# Side-chain replacements in a minibinder against a DUF4468 protein

The target was a DUF4468 domain-containing protein from Weeksellaceae. The site considered here consisted mainly of strands and loops, with a small contribution from a helix.

Target sequence: MRKILLFACLSLFSGVALGQKFQLTSTGFVNADEPSKDYVVLEFPNQNQETIYKKVLVMLNKKYKSAKNVISSVEPETITINAISAKKIRRTGMHSFDNHYNITISFRDGKVKVDAPKFELTTYDYGKKQEMYLQGGFSLDGSSFGIFKKDGTIKIDKAVEDLNSFANEFVDDIKKADDKDEW

Starting minibinder, 70 residues: NEPTDEQKIVIIFVQLVEAIRRYARARRAAGGPGSASEAERERVRRARNEVLYYALQLPVAIEQAEENQQ

Here is the predicted structure of the unmutated complex.
């Protein structure tokens, strides 16, 4: 009886804490707790679609310096982000890549869906383009790098760490759009 | 089979040596002072940039090898 009650309590707390973050895999980002889903859903209780949309849009306009070039939307249904984070994704401590990303955010009464970020990782040295891909072999000219091995295990752990931080910091920013600003 | 980290360093070093050879050939083809065409000068600049590219890749490859040993 004690173990059944403790297990039930853990399940309730786990349910509240689950399903709200991304995890990078060899095929892209998935919901960390529900890997069959390529999105997360965030609760905005007792708020309609338009209210949530406006709060998130205000936060995104604060986040992005050139919002006109980054943010596109179909009010109040969707916001799409097309942006670049310069040198944010490490391959090594000495070698970092720009993150060119696209994120779609969808709104309904009481909730926000954040789709798995799409991304391209590039940098240039002396006019030569270098890329990281989710999967790929070693290139002899040092211009192409696979983040995962063929069997899906991690090859470039710094890139996985930084991509996970990127995705989940974005999700956290969306969650914080509901926070009160005290004037 | 994917090369070992040490083998990758050797591969990049060989690429650097070949880039240096291409640069030396481009310099000779451009001739003496003031005789090079714009096309010849551009080939020399591109060949020099290729040398610099591979020279940068060596310390990155060494760092990757050291990080993978942790």
């Amino acid at each position: 009886m004690r173990k059944i009650l403790l297990f039930a309590c853990l399940s309730l707390f786990s349910g509240v804490a689950l399903g709200q973050k991304f995890q990078l895999t060899s095929t892209g980002f998935v919901n960390a707790d529900e890997p069959s889903k390529d999105y997360v859903v965030l609760e905005f209780p007792n708020q309609n679609q338009e209210t949530i949309y406006k709060k998130v849009l205000v936060m995104l306009n604060k986040k992005y310096k050139s919002a006109k070039n980054v943010i596109s939307s179909v009010e109040p249904e969707t916001i799409t982000i097309n942006a670049i984070s310069a040198k944010k994704i490490r391959r090594t401590g000495m070698h970092s890549f720009d993150n060119h990303y696209n994120i779609t955010i969808s709104f309904r009464d009481g909730k926000v869906k954040v789709d798995a970020p799409k991304f391209e990782l590039t940098t240039y040295d002396y006019g030569k383009k270098q890329e990281m891909y989710l999967q790929g072999g070693f290139s002899l000219d040092g211009s192409s790098f696979g983040i995962f091995k063929k069997d899906g295990t991690i090859k470039i752990d710094k890139a996985v760490e930084d991509l996970n931080s990127f995705a989940n910091e974005f999700v956290d920013d969306i969650k914080k759009a509901d926070d009160k600003d005290e004037w | 089979n994917e090369p070992t980290d040490e083998q990758k360093i050797v591969i990049i070093f060989v690429q650097l040596v070949e880039a240096i050879r291409r640069y030396a050939r481009a310099r000779r083809a451009a001739g003496g002072p003031g005789s090079a065409s714009e096309a010849e000068r551009e080939r020399v600049r591109r060949a020099r940039n290729e040398v610099l590219y591979y020279a940068l890749q060596l310390p990155v490859a060494i760092e990757q090898a050291e990080e993978n040993q942790q």

All structures were modelled, and every effect on binding is a prediction drawn from them, not a measurement. Each variant was made from the best design so far, termed the template. The first template, the starting design, could not be placed reliably on the target.

## 1. Variant L52W/Y53K

With L52W/Y53K, predicted binding deteriorated relative to the template. The replacements enlarged a hydrophobic side chain in binder helix 2 and exchanged its aromatic neighbour for a cation. Neither design had a dependable pose, so contacts could not explain the result.

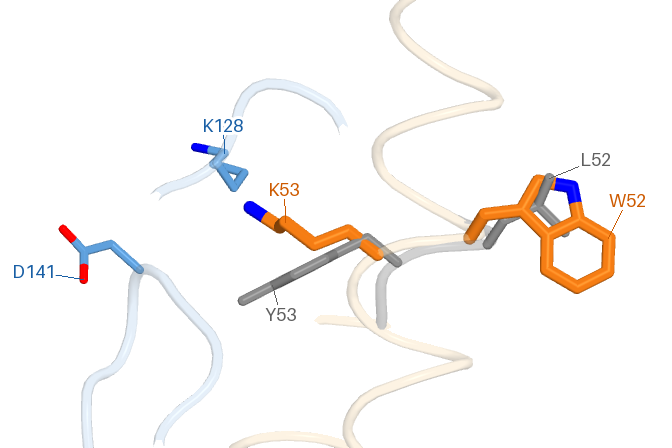
L52W/Y53K near target K128 and D141, with the old binder laid onto the new pose; old side chains are gray, new ones orange and target residues blue. In every panel, a dashed line is a polar contact in that particular model; the text counts only contacts that most of the models share.

## 2. Variant E63H/E67S

In the models, E63H/E67S appeared to compromise binding. Both replacements removed negative charge from helix 2, but the binder's placement remained too uncertain to identify any lost interaction. The starting design stayed as the template.

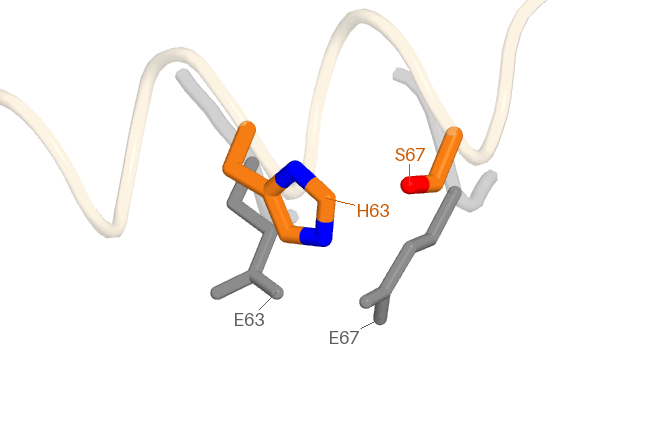
E63H/E67S, with the old binder laid onto the new pose and no target residue near enough to draw.

## 3. Variant K8E/Q15N

Following K8E/Q15N, the binder was predicted to bind more strongly. A defined pose emerged, with both helix 1 positions at the interface. E8 lay against target F138 and formed a salt bridge with target K155, while N15 hydrogen-bonded to the backbone of target L140. The charge reversal may have turned repulsion into attraction, although neither replacement was tested alone. Both were carried forward.

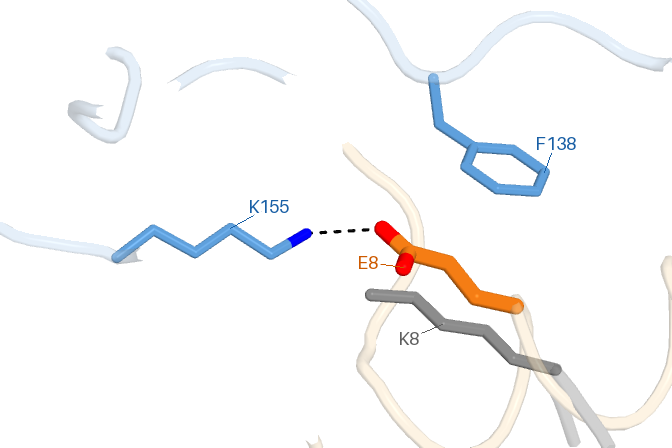
K8E beside target F138 and K155.

## 4. Variant E2P/N68D

With E2P/N68D, computed binding fell below that of the template. E2, in the binder's N-terminal loop, had rested against target K149 and K150 and hydrogen-bonded to the K150 backbone; proline kept no consistent contact. In helix 2, D68 formed a salt bridge with target K155, which N68 had only grazed, and binder E67 paired with target K158.

However, binder E8 lost its own bridge to K155, and binder Q57 its hydrogen bond to target R91. The new ion pairs apparently did not repay these losses, and the variant was discarded.

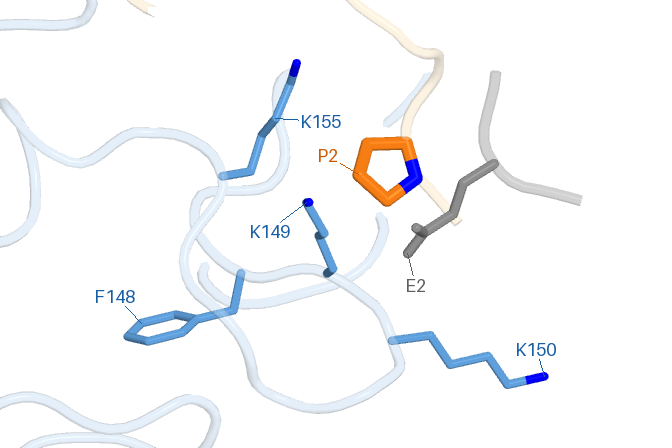
E2P with target F148, K149, K150 and K155.

## 5. Variant Y53W/E67R

According to the calculations, Y53W/E67R compromised binding severely. In helix 2, Y53 had contacted target D125, Y126, K128 and Q130 and hydrogen-bonded to the G142 backbone, while E67 lay against target K158. The variant no longer had a credible pose and was dropped. Either the larger ring or a positive charge beside K158 could have contributed.

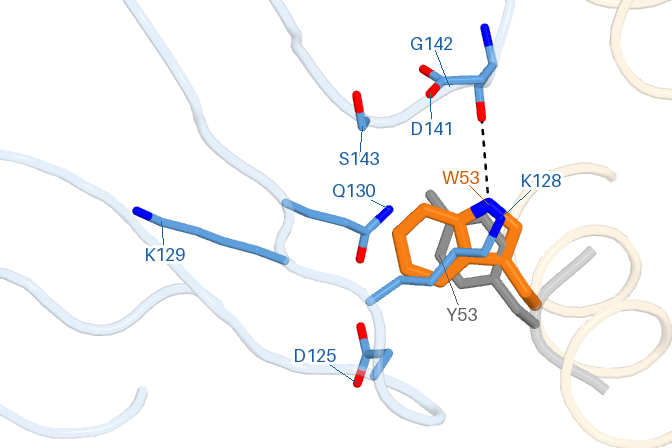
Y53W among target D125, K128, Q130 and the D141–S143 loop segment.

## 6. Variant V60N

Following V60N, the binder was expected to bind more tightly. Valine, in helix 2, had touched target T92, M94 and H95, whereas the more polar asparagine retained only H95. Binder Q57 also lost its hydrogen bond to target R91. These contacts did not account for the improvement, but N60 entered the template.

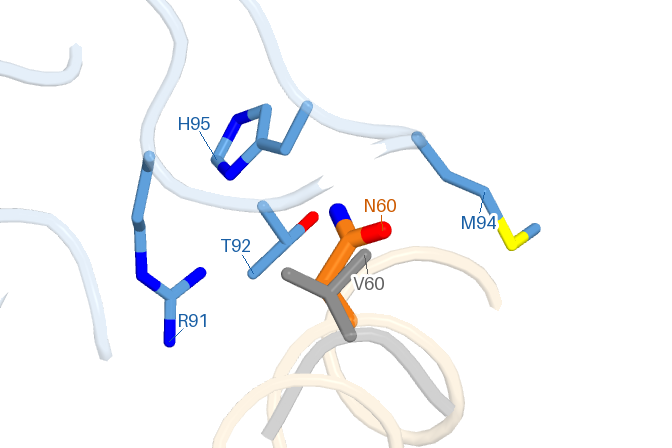
V60N with target R91, T92, M94 and H95.

## 7. Variant E67R

With E67R alone, predicted binding held steady. Glutamate had contacted target T92 and K158 and hydrogen-bonded to the G93 backbone. Arginine formed a salt bridge with target D157 but lay against the like-charged K158, so attraction and repulsion may have cancelled, amid mixed gains and losses elsewhere. E67R was not retained, and was evidently insufficient by itself to cause the decline in variant 5.

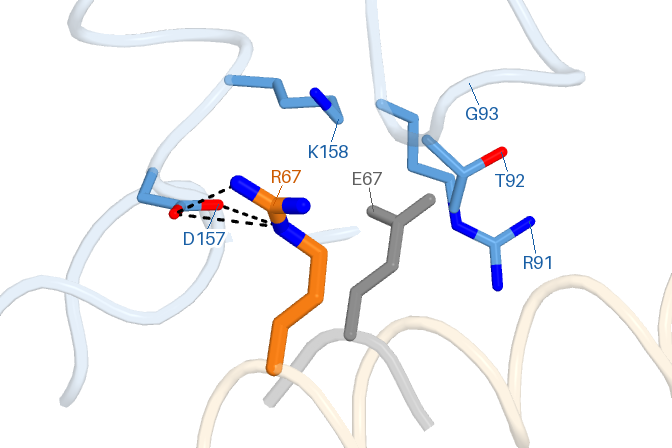
E67R with target T92, G93, D157 and K158.

## 8. Variant Y54L/E63D

In the models, Y54L/E63D appeared to be neutral. Both helix 2 side chains became smaller. L54 scarcely reached target D141, against which tyrosine had rested. D63 still touched target T92 but lacked the hydrogen bonds from E63 to T92 and the M94 backbone. Binder Y53 and Q57 also lost hydrogen bonds, so the contacts left the unchanged outcome unexplained. The template was kept.

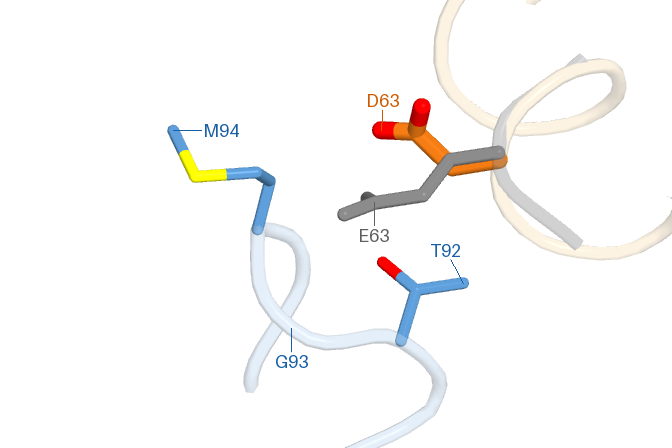
E63D beside target T92, G93 and M94.

## 9. Variant Q64I

Following Q64I, the binder was predicted to hold the target more strongly. This helix 2 position gave up a hydrogen bond to target R91 and instead nestled against target T92, K155 and I156. The threonine methyl group, the lysine's aliphatic stem and the isoleucine plausibly offered a surface better suited to a nonpolar partner.

Polar contacts also appeared elsewhere: binder D5 formed a salt bridge with target K155, and binder Q57 and N60 hydrogen-bonded to target R91 and T92, respectively. I64 was adopted.

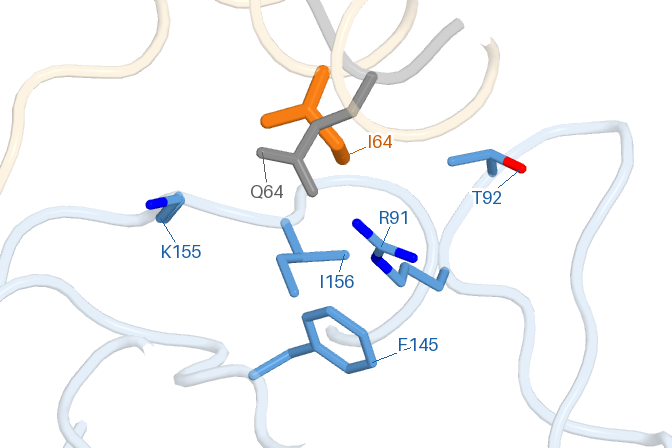
Q64I with target R91, T92, K155 and I156.

## 10. Variant I11L/I64E

With I11L/I64E, modelled binding deteriorated sharply. In helix 1, L11 contacted target F138 just as isoleucine had. E64 exchanged the nonpolar packing for a salt bridge with target R91, and the polar contacts gained in variant 9 disappeared. This made position 64 the likelier cause, though the pairing did not isolate it. Neither replacement was kept.

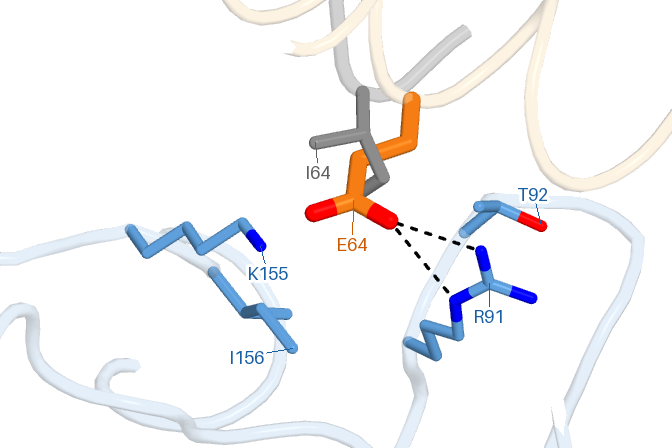
I64E with target R91, T92, K155 and I156.

## 11. Variant N60L/E63V

According to the calculations, N60L/E63V boosted binding. Leucine lost the hydrogen bond from N60 to target T92 but lay across R91, T92 and H95. V63 stayed against T92, without glutamate's hydrogen bond to the target G93 backbone or its salt bridge with target K158. Covering this strand with nonpolar groups may have avoided the cost of stripping water from polar ones. Both replacements joined the template, their separate contributions unresolved.

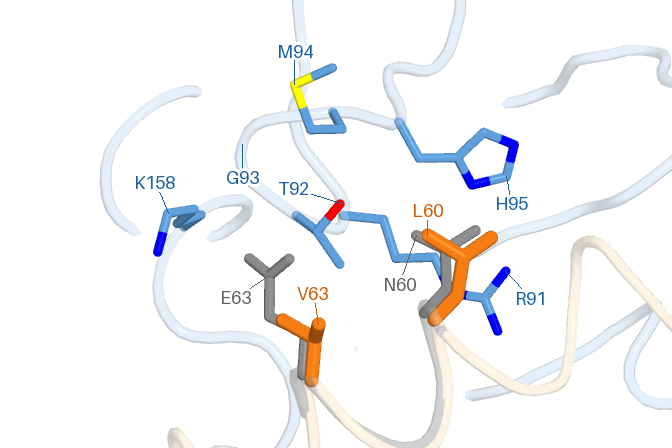
N60L/E63V with target R91, T92, G93, H95 and K158.

## 12. Variant L60D

Following L60D, the binder was expected to bind far more weakly. Aspartate hydrogen-bonded to target T92 and still touched H95, but no longer lay against R91. Binder Q57 also lost its hydrogen bonds to target R91 and Q130, turning to the G142 backbone. Since the similarly sized asparagine had been accepted here, partial burial of a charge was a likelier penalty than polarity itself. L60 remained.

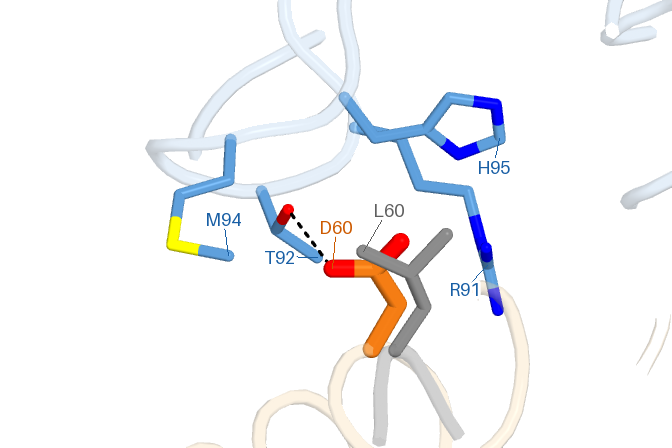
L60D with target R91, T92, M94 and H95.

## 13. Variant I12M/Y53W

With I12M/Y53W, predicted binding improved over the template. In helix 1, the longer M12 kept isoleucine's contact with target F138 and also reached G142. W53 preserved tyrosine's contacts with target K128 and Q130 and its hydrogen bond to the D141 backbone. It lost Y126 and the bond to the S143 backbone, but its broader ring rested on D125 and S143. Binder D5 gained a salt bridge with target K149.

Fuller packing around this target loop may explain the gain, and both replacements were retained. The contrast with variant 5 suggested that tolerance of tryptophan depended on the surrounding sequence.

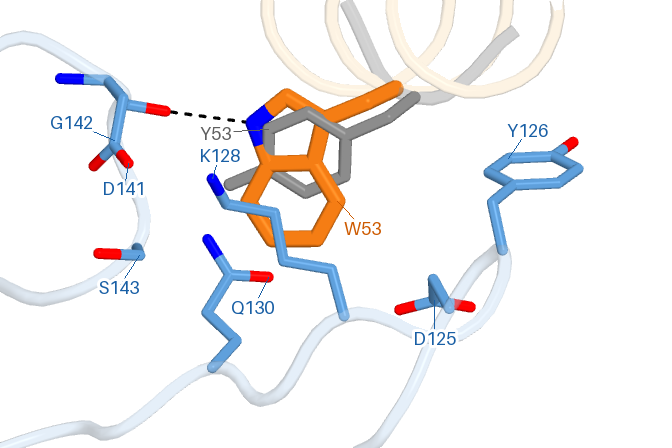
Y53W with target D125, Y126, K128, Q130, D141 and S143.

## 14. Variant P3F/Y54K

In the models, P3F/Y54K appeared to impair binding greatly. P3, in the N-terminal loop, had contacted target F138, and Y54 target D141; the variant could not be positioned with confidence and was set aside. Leucine had been tolerated at position 54, so losing proline's rigidity or introducing a charge seemed more plausible causes than losing the tyrosine ring.

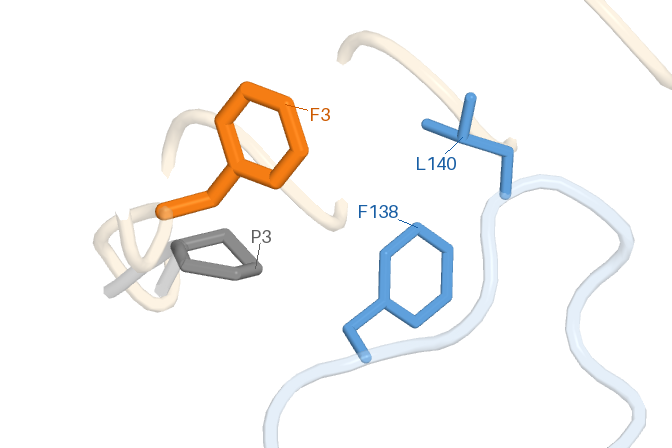
P3F near target F138 and L140.

## 15. Variant L52Y/Q57G

Following L52Y/Q57G, the binder was predicted to bind much more weakly. L52 had leaned on target Y126, and Q57 had hydrogen-bonded to target R91 and Q130. No reliable pose remained. Glycine cannot make those side-chain bonds and may have destabilized helix 2, although crowding by tyrosine was also possible. The template was unchanged.

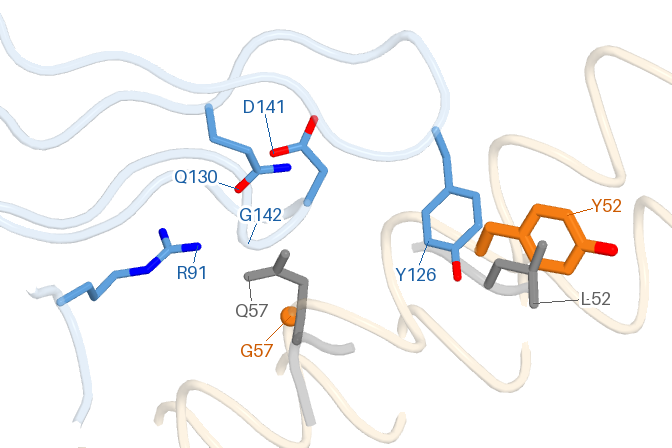
L52Y/Q57G with target R91, Y126, Q130, D141 and G142.

## 16. Variant L60F

With L60F, computed binding stayed about level with the template. Phenylalanine preserved leucine's contacts with target R91, T92 and H95 and extended to M94. The position thus seemed to accommodate a larger hydrophobic group without benefiting from it, and leucine was kept.

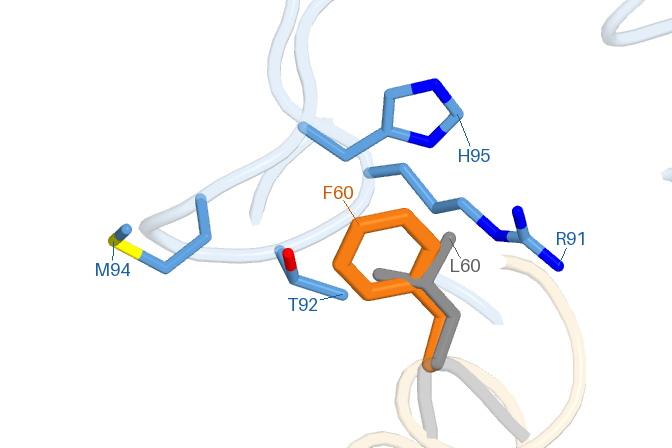
L60F with target R91, T92, M94 and H95.

## The resulting design and the target's preferences

The best design was variant 13, carrying K8E/I12M/Q15N/Y53W/V60L/E63V/Q64I. It had a confidently modelled interface and was predicted to bind far better than the starting design.

Final sequence: NEPTDEQEIVIMFVNLVEAIRRYARARRAAGGPGSASEAERERVRRARNEVLWYALQLPLAIVIAEENQQ

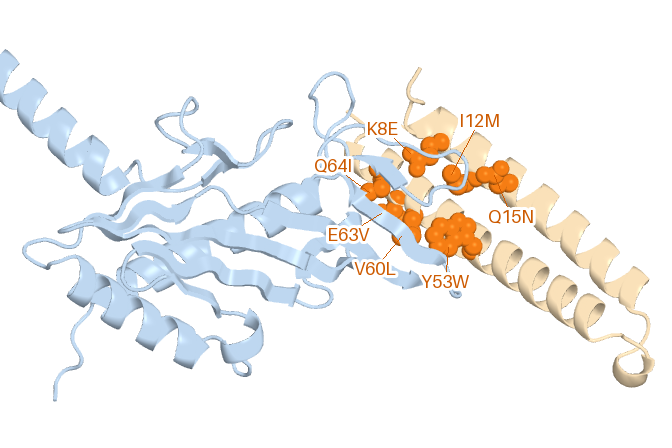
The final complex, with the target pale blue, the binder pale orange and side chains that differ from the start as orange spheres.

The predictions favored acidic residues near the binder's N-terminus, with E2, D5 and E8 facing target K149, K150 and K155. Beside them, the binder's nonpolar P3, I11 and M12 gathered around target F138, and its N15 amide bonded to the target L140 backbone.

Along helix 2, they favored hydrophobic side chains at 60, 63 and 64 over the target surface around T92. Binder L52 and L56 covered target Y126, an aromatic ring at 53 met target K128 and Q130, and glutamine at 57 linked target R91 and Q130. Position 67 tolerated either charge.

The models argued against an acidic residue at 60 and probably at 64, even where it offered a new hydrogen bond or salt bridge. On the less direct evidence of paired replacements, they also discouraged proline at 2, bulky aromatics at 3 or 52, lysine at 53 or 54, and glycine at 57.